Reading an antibody interface on an HPt domain

The surface this antibody Fv covers is mostly helical. It takes in the target's last helix and short C-terminal tail, parts of the neighbouring helices, and a little of the N-terminal loop. The target is an HPt domain-containing protein from Geoalkalibacter. All structures and binding outcomes here come from computation, not from measurement.

Target sequence: MSSNTLPPPVDLTDLIEDLGSQKSVISSLIEQFNIDCPRYVRTLNEAICQKDGAKIEKTAHSMKSLLGIFQALQAYALAEEVEQRGRENKFEGIDALAVELNQEVERVQTYLARF

Starting design: VH: EVQLVQSGPELKKPGASVKVSCKASGYTFTTGQMNWVRQAPGQGLEWMGWISTYSGRPTYADDFKGRFVFSLDTSVSTAYLQISSLKAEDTAVYYCERLSKDDNWGQGTLVTVSS VL: DIQVTQSPSSLSASVGDRVTITCITSTDLQGPMNWYQQKPGKVPKLLISGFLSLQPGVPSRFSGSGSGTDFTLTISSLQPEDVATYYCLQNHDGTFTFGQGTKVEIK

Predicted starting complex, target first:
């Protein structure tokens, strides 16, 4: 059994409705996400290792902007929690939360690579 | 020009291990995910899973959780598939494929498991 | 477990014929289906990347259609170089499932 009971990592309904005949715009948004995603994952992990709350907050905020484009609600919610913990300098359990966030972001990237 | 060059054919006995390599060139390796695909002789394609080339996190299809391990060496832009406790049913061609909008396949590696 | 049922398993047609290959999935796809071609002795090749259309260099006689759980690859006028096995690939949630394949031959 595959993991087909998980919700899809994105909801592209509104994006396709708004831009449906403009496939090149949608492709460009996906390409920008693919460029930025590895950098944000690396930057977040480094900031957590250094317990740099301000950098955690800033990086997670930027990730939310990208995830919001694709209505990647599961990843977005995780990034929002990471952002808040960075803002409040609350690092307990943040490593596990970041692993979960990064896993969900990688699912988004993989899904969009073959959408 | 993007290229994925895989290691050569392997002949193994049941119970042995094998490690297939997939060396990438022509692009920045640590930007996404690398797919692994199996094709037994005369049979169809099976998706085995992928590995993130920037986080090193693997995702396995259900049938490939266990004896199959994906890994990387980013210093030489290479992905690896290791299969332990080889069985006759593991006889197949194993492909690496870059997960991006631009389709790129390795040439395949035949692994033959025979007593 | 995601199931993808591809039909027919094989077909034989004349040059110029319209050929259709169908994939039915056990789970509704959010987006369109991906399609691969594998010519004898060659590595697989992505023909259609779902929403974003034909891959570069793929002839326009190939098209994909369908939504939800029913998807079709059409070859509008079969050519000798189209002899191959065709696979659909469901992309559900960043995991994938291939159909069983359809072997296409010339009569």

Numbering runs sequentially along each chain rather than by an antibody scheme. Binder residues are marked VH or VL, and unmarked residues belong to the target. At the start, CDR-H2 gathers around Glu106, CDR-H1 reaches Gln109 and Thr110, and both chains surround Arg114. Each candidate is compared with the parent sequence, the best design up to that point.

1. What happens on changing VH lysine 101 to tyrosine and VL glycine 50 to proline? Result: the pair is predicted to stabilize the complex, and this becomes the parent sequence. In CDR-H3, the lysine only grazes Ser27, Glu31 and Ala113, whereas the tyrosine packs against Ser27. A flat ring may settle there more readily than a flexible, charged chain. The proline, like the glycine, just brushes Phe115, but may stiffen CDR-L2. Elsewhere, VL Gln30 gains packing on Pro8, while hydrogen bonds to Thr110 and Arg114 are lost. Either change could account for the gain.

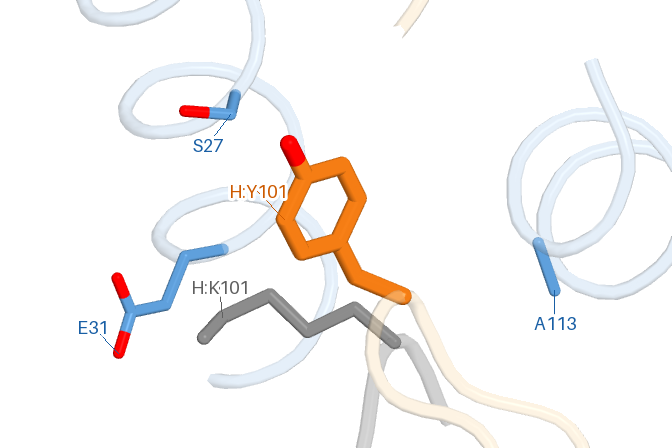
VH lysine 101 to tyrosine near Ser27, Glu31 and Ala113, with the old side chain gray, the new one orange and target residues blue. The close-ups each come from a single predicted structure, whose polar contacts are dashed; only those that persist from model to model count as bonds in the text.

2. How does the design fare with VH threonine 31 to isoleucine and VH serine 52 to lysine? Result: the predicted effect is strongly negative. In the parent, VH Thr31 hydrogen-bonds to Gln109 through its backbone, and VH Ser52 sits against Glu106. Lysine could pair with that glutamate in principle, but may be too long for the space. The candidate has no reliable pose, so this is only a guess.

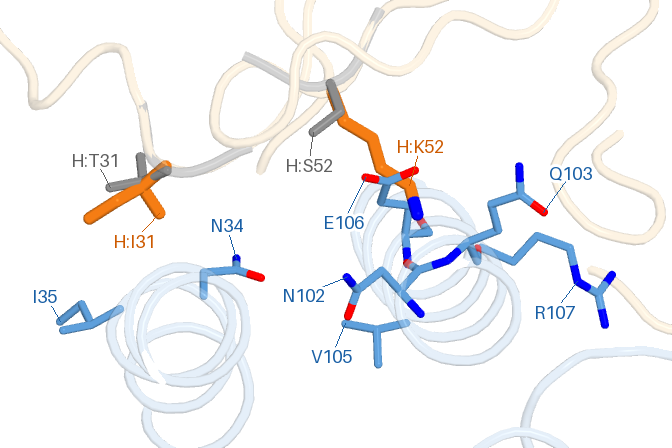
VH threonine 31 to isoleucine and serine 52 to lysine, overlaid on the parent pose near Asn34, Ile35 and Glu106.

3. What follows from VH tryptophan 50 to threonine, VH serine 100 to glutamine and VH aspartate 103 to tyrosine? Result: this candidate is predicted to bind more tightly and becomes the parent sequence. The longer glutamine packs against Asn34 and Ala113, where the serine offered a backbone hydrogen bond to Arg114. VH Leu99 now supplies such a bond, and VH Gln33 regains its bond to Thr110. The other changes give up contacts: threonine loses the tryptophan's packing on Glu106 and Thr110, and tyrosine loses the aspartate's salt bridge to Arg114 without finding a steady partner. A better-seated CDR-H3 may outweigh these losses, though no single change can be credited.

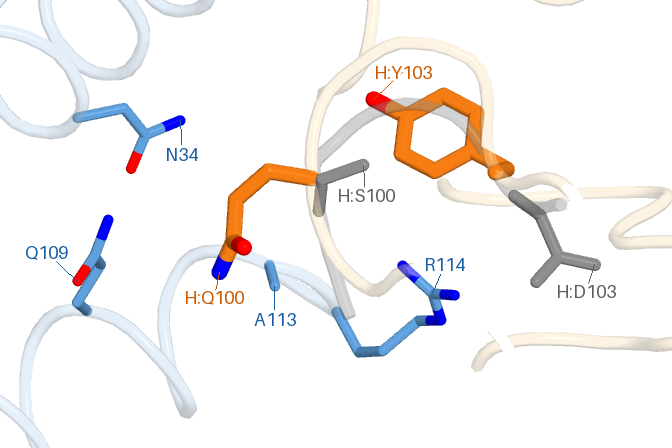
VH serine 100 to glutamine and aspartate 103 to tyrosine, with Asn34, Gln109, Ala113 and Arg114.

4. What about VH threonine 31 to leucine, VH serine 55 to asparagine and VL aspartate 93 to isoleucine? Result: together they are predicted to be highly deleterious. The original residues hydrogen-bond to Gln109, Glu106 and Arg107, respectively, the first and last through their backbones. Isoleucine also removes a negative charge beside Arg107, which may matter, but the complex is too uncertain to show which contacts survive.

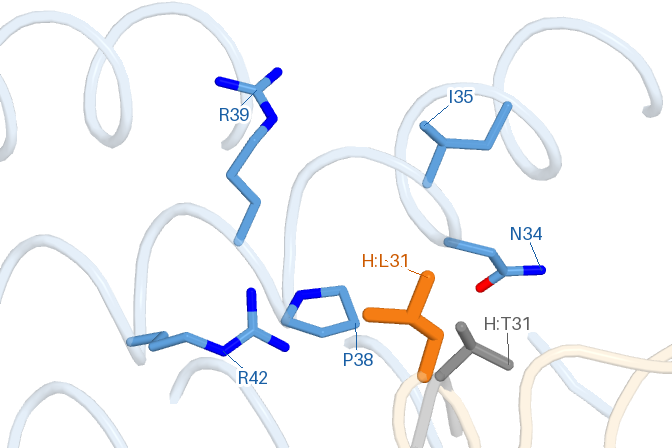
VH threonine 31 to leucine, overlaid on the parent pose near Asn34, Ile35 and Pro38.

5. What is the effect of VH tyrosine 103 to aspartate, VL aspartate 93 to asparagine and VL glycine 94 to aspartate? Result: much weaker binding is predicted. The restored VH aspartate does not recover its salt bridge. In CDR-L3, the asparagine hydrogen-bonds to Ser3 and Arg107, and VL Asp94 packs on Arg107 and Thr110, which the glycine only skimmed. However, VL Asn91 loses its packing on Tyr111 and its bond to the Arg114 backbone, and VL Leu89 lets go of Arg114. The loop may be trading central contacts for peripheral ones.

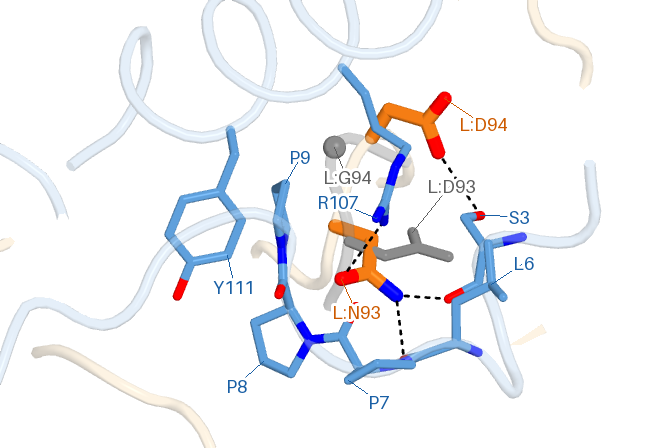
VL aspartate 93 to asparagine and glycine 94 to aspartate, with Ser3, Pro8, Arg107 and Tyr111.

6. Where do VH threonine 31 to tryptophan, VH glutamine 100 to leucine and VL phenylalanine 96 to tyrosine lead? Result: they are predicted to destabilize the complex greatly. Tryptophan adds bulk at the Gln109 contact, leucine removes a polar amide beside Asn34, and tyrosine adds a hydroxyl to a ring packed on Thr110 and Arg114. Any could be costly, and no dependable pose emerges to separate them.

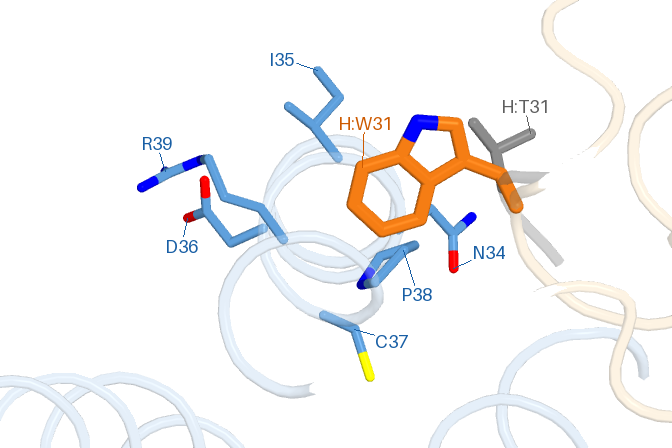
VH threonine 31 to tryptophan, overlaid on the parent pose near Asn34, Ile35 and Pro38.

7. How do VH serine 55 to lysine, VH tyrosine 103 to glutamate and VL aspartate 93 to phenylalanine perform? Result: the predicted effect is sharply negative. Lysine replaces a short hydrogen-bond donor to Glu106 and may compete with VH Arg57, which already pairs with it. Phenylalanine removes the acid near Arg107, while VH Tyr103 has no steady contact to lose. The binder's placement is uncertain, leaving the cause open.

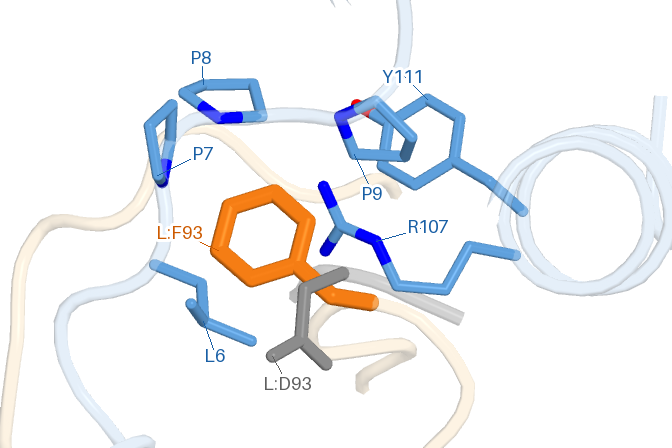
VL aspartate 93 to phenylalanine, with Pro8, Pro9, Arg107 and Tyr111.

8. What comes of VH glutamine 100 to aspartate and VL proline 50 to glycine? Result: this candidate is predicted to bind far more weakly. Aspartate is shorter and charged, so it may not reproduce the glutamine's packing on Asn34 and Ala113. Glycine could keep the proline's backbone bond to Lys23, but may loosen the loop. No trustworthy pose is available to check either idea.

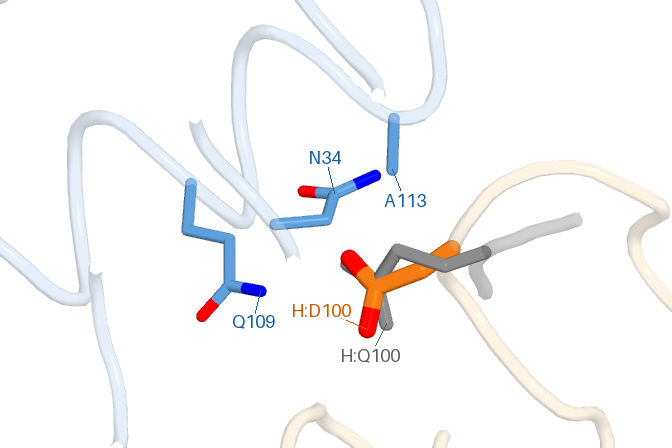
VH glutamine 100 to aspartate, overlaid on the parent pose near Asn34, Gln109 and Ala113.

9. What happens with VH serine 55 to histidine, VH tyrosine 101 to lysine and VL serine 53 to asparagine? Result: a large destabilization is predicted, with no well-defined complex. Histidine puts a ring where a small hydroxyl meets Glu106, and lysine removes the tyrosine that packs on Asn34 in this parent. VL Ser53 only grazes Ser27, so the VH changes seem likelier causes.

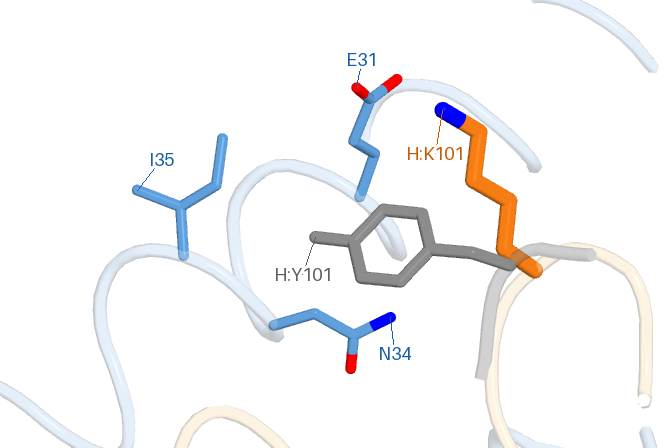
VH tyrosine 101 to lysine, overlaid on the parent pose near Glu31, Asn34 and Ile35.

10. How does the complex respond to VH leucine 99 to tyrosine and VL aspartate 93 to tryptophan? Result: the pair is predicted to be severely deleterious. The leucine lies against Ala113 and Arg114 and bonds to the latter through its backbone, so a larger ring might displace it. Tryptophan brings bulk and removes charge beside Arg107. The model cannot place this candidate with confidence, so crowding remains a hypothesis.

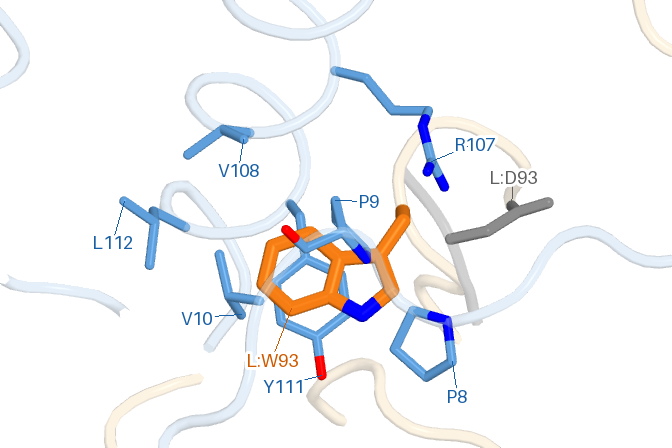
VL aspartate 93 to tryptophan, overlaid on the parent pose near Pro8, Arg107 and Tyr111.

11. What do VH tyrosine 54 to methionine and VH serine 55 to alanine do? Result: predicted binding is much weaker. The tyrosine packs on Pro38, Val41 and Glu106 and hydrogen-bonds to Gln109, while the serine bonds to Glu106. The replacements remove the ring and both hydroxyls from this part of CDR-H2, which may explain why no convincing pose is found.

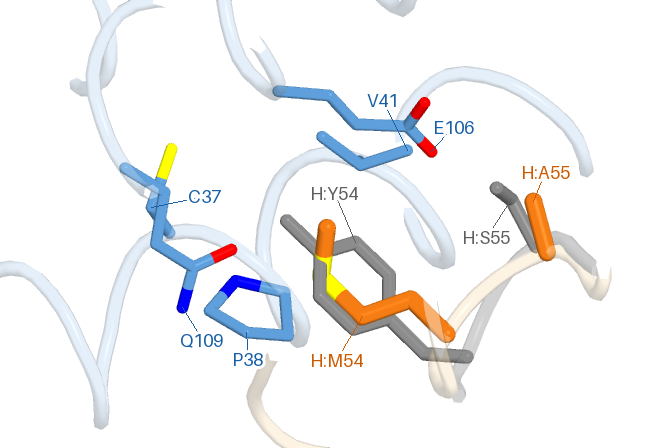
VH tyrosine 54 to methionine and serine 55 to alanine, with Pro38, Val41, Glu106 and Gln109.

12. What about VH tyrosine 54 to valine with VL serine 49 to tyrosine? Result: the predicted effect is heavily negative, and the pose is unresolved. Valine is hydrophobic, but probably too short to span Pro38 and Val41, and its side chain cannot bond to Gln109. The framework serine only brushes Phe115, and a tyrosine there could crowd the target's tail.

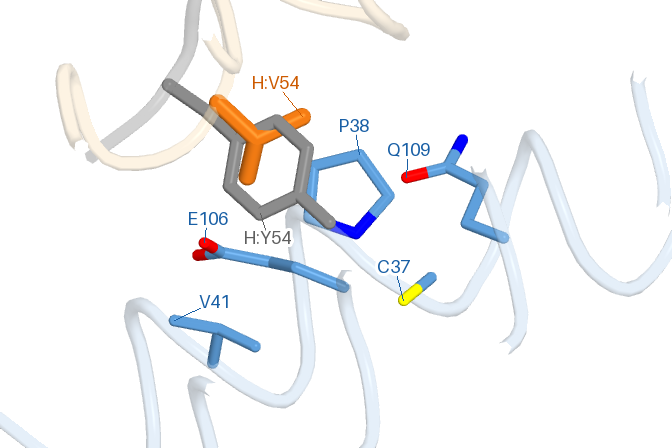
VH tyrosine 54 to valine, overlaid on the parent pose near Pro38, Val41 and Gln109.

13. What follows from VH tyrosine 54 to asparagine, VL glycine 31 to leucine and VL asparagine 91 to aspartate? Result: the trio is predicted to destabilize the complex severely. Asparagine can hydrogen-bond but lacks the ring that covers Pro38 and Val41. VL Asn91 bonds to the backbone of Tyr111 and Arg114, and aspartate cannot donate to backbone carbonyls as an amide can. The glycine has no steady contact. With no credible pose, these remain chemical arguments.

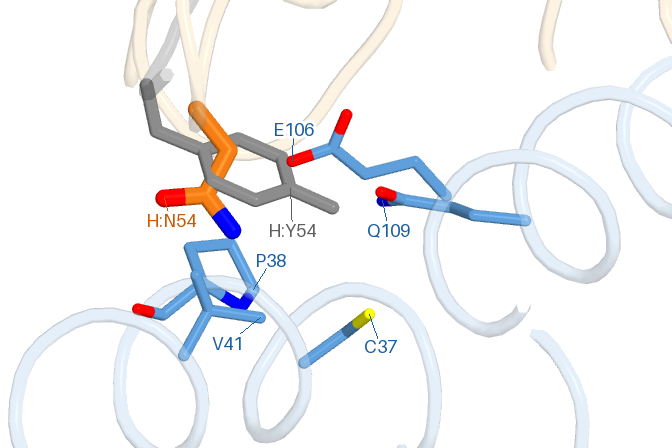
VH tyrosine 54 to asparagine, overlaid on the parent pose near Pro38, Val41 and Gln109.

14. How do VH tyrosine 54 to asparagine and VL asparagine 91 to aspartate fare by themselves? Result: binding is again predicted to be far weaker, with no settled pose. The previous candidate's leucine is therefore not needed for a large loss. Losing the ring on Pro38 and Val41, the amide at the target's backbone, or both appears sufficient.

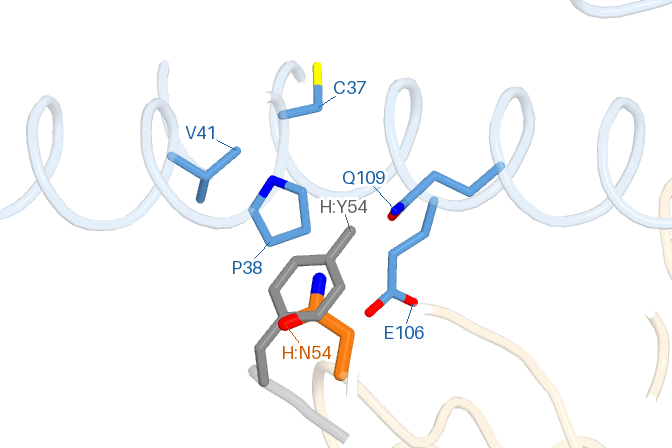
VH tyrosine 54 to asparagine, with Cys37, Pro38, Val41, Glu106 and Gln109.

15. What is the effect of VH tyrosine 54 to phenylalanine, VH serine 55 to threonine and VL serine 49 to leucine? Result: the combination is predicted to be strongly deleterious. Phenylalanine keeps the ring's packing but loses the bond to Gln109, while threonine keeps the bond to Glu106. The new leucine presses on Arg114, and VH Leu99 loses its backbone bond to that arginine and its packing on Ala113. The missing hydroxyl or a disturbed Arg114 site could outweigh new contacts such as VL Pro32 on Tyr111.

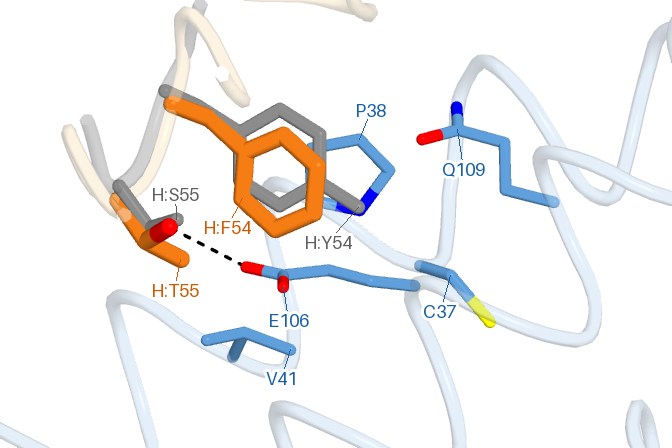
VH tyrosine 54 to phenylalanine and serine 55 to threonine, with Pro38, Val41, Glu106 and Gln109.

The best design overall is candidate 3, which carries VH Thr50, VH Gln100, VH Tyr101, VH Tyr103 and VL Pro50. It is predicted to bind far more tightly than the starting design, with a confidently modelled interface.

Final design: VH: EVQLVQSGPELKKPGASVKVSCKASGYTFTTGQMNWVRQAPGQGLEWMGTISTYSGRPTYADDFKGRFVFSLDTSVSTAYLQISSLKAEDTAVYYCERLQYDYNWGQGTLVTVSS VL: DIQVTQSPSSLSASVGDRVTITCITSTDLQGPMNWYQQKPGKVPKLLISPFLSLQPGVPSRFSGSGSGTDFTLTISSLQPEDVATYYCLQNHDGTFTFGQGTKVEIK

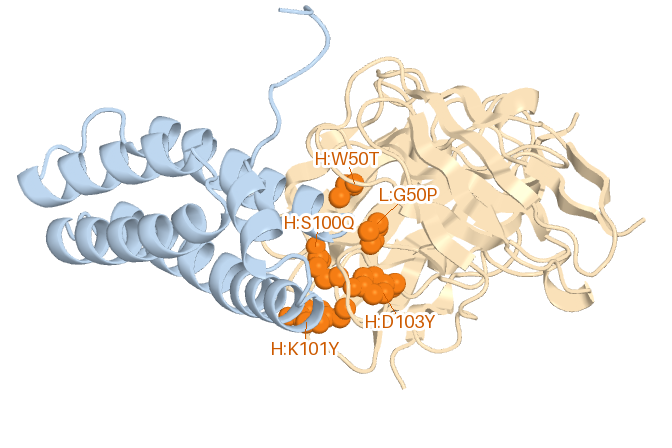
The whole final complex, with the target pale blue, the binder pale orange and side chains that differ from the start as orange spheres.

So what does this target want? Changes always come in groups here, so preferences at single positions are inferences. The predictions favor an enclosure around Arg114: an acid at VH Glu97, hydrogen-bonding groups at VL Asn34, VL Tyr36 and VL Asn91, and hydrophobic packing from VH Leu99, VL Leu46, VL Leu89 and VL Phe96. A second salt bridge from VH position 103 appears dispensable.

Along the last helix, they favor a small hydroxyl at VH Ser55 and a positive charge at VH Arg57 for Glu106, with VH Gln33 bonding to Gln109 and Thr110. VH Tyr54 offers both a ring for Pro38 and Val41 and a hydroxyl for Gln109. Toward the edges, the best design rests VH Gln100 and VH Tyr101 on Asn34, and the VL Phe51 ring on Ile16, Ile26 and Phe115.

The predictions argue against large hydrophobic residues at VH position 31 or VL position 93, replacing VH Tyr54 or VH Ser55, an acid at VL position 91, and extra bulk at VL position 49. Above all, they disfavor new contacts that come at the expense of the network holding Arg114.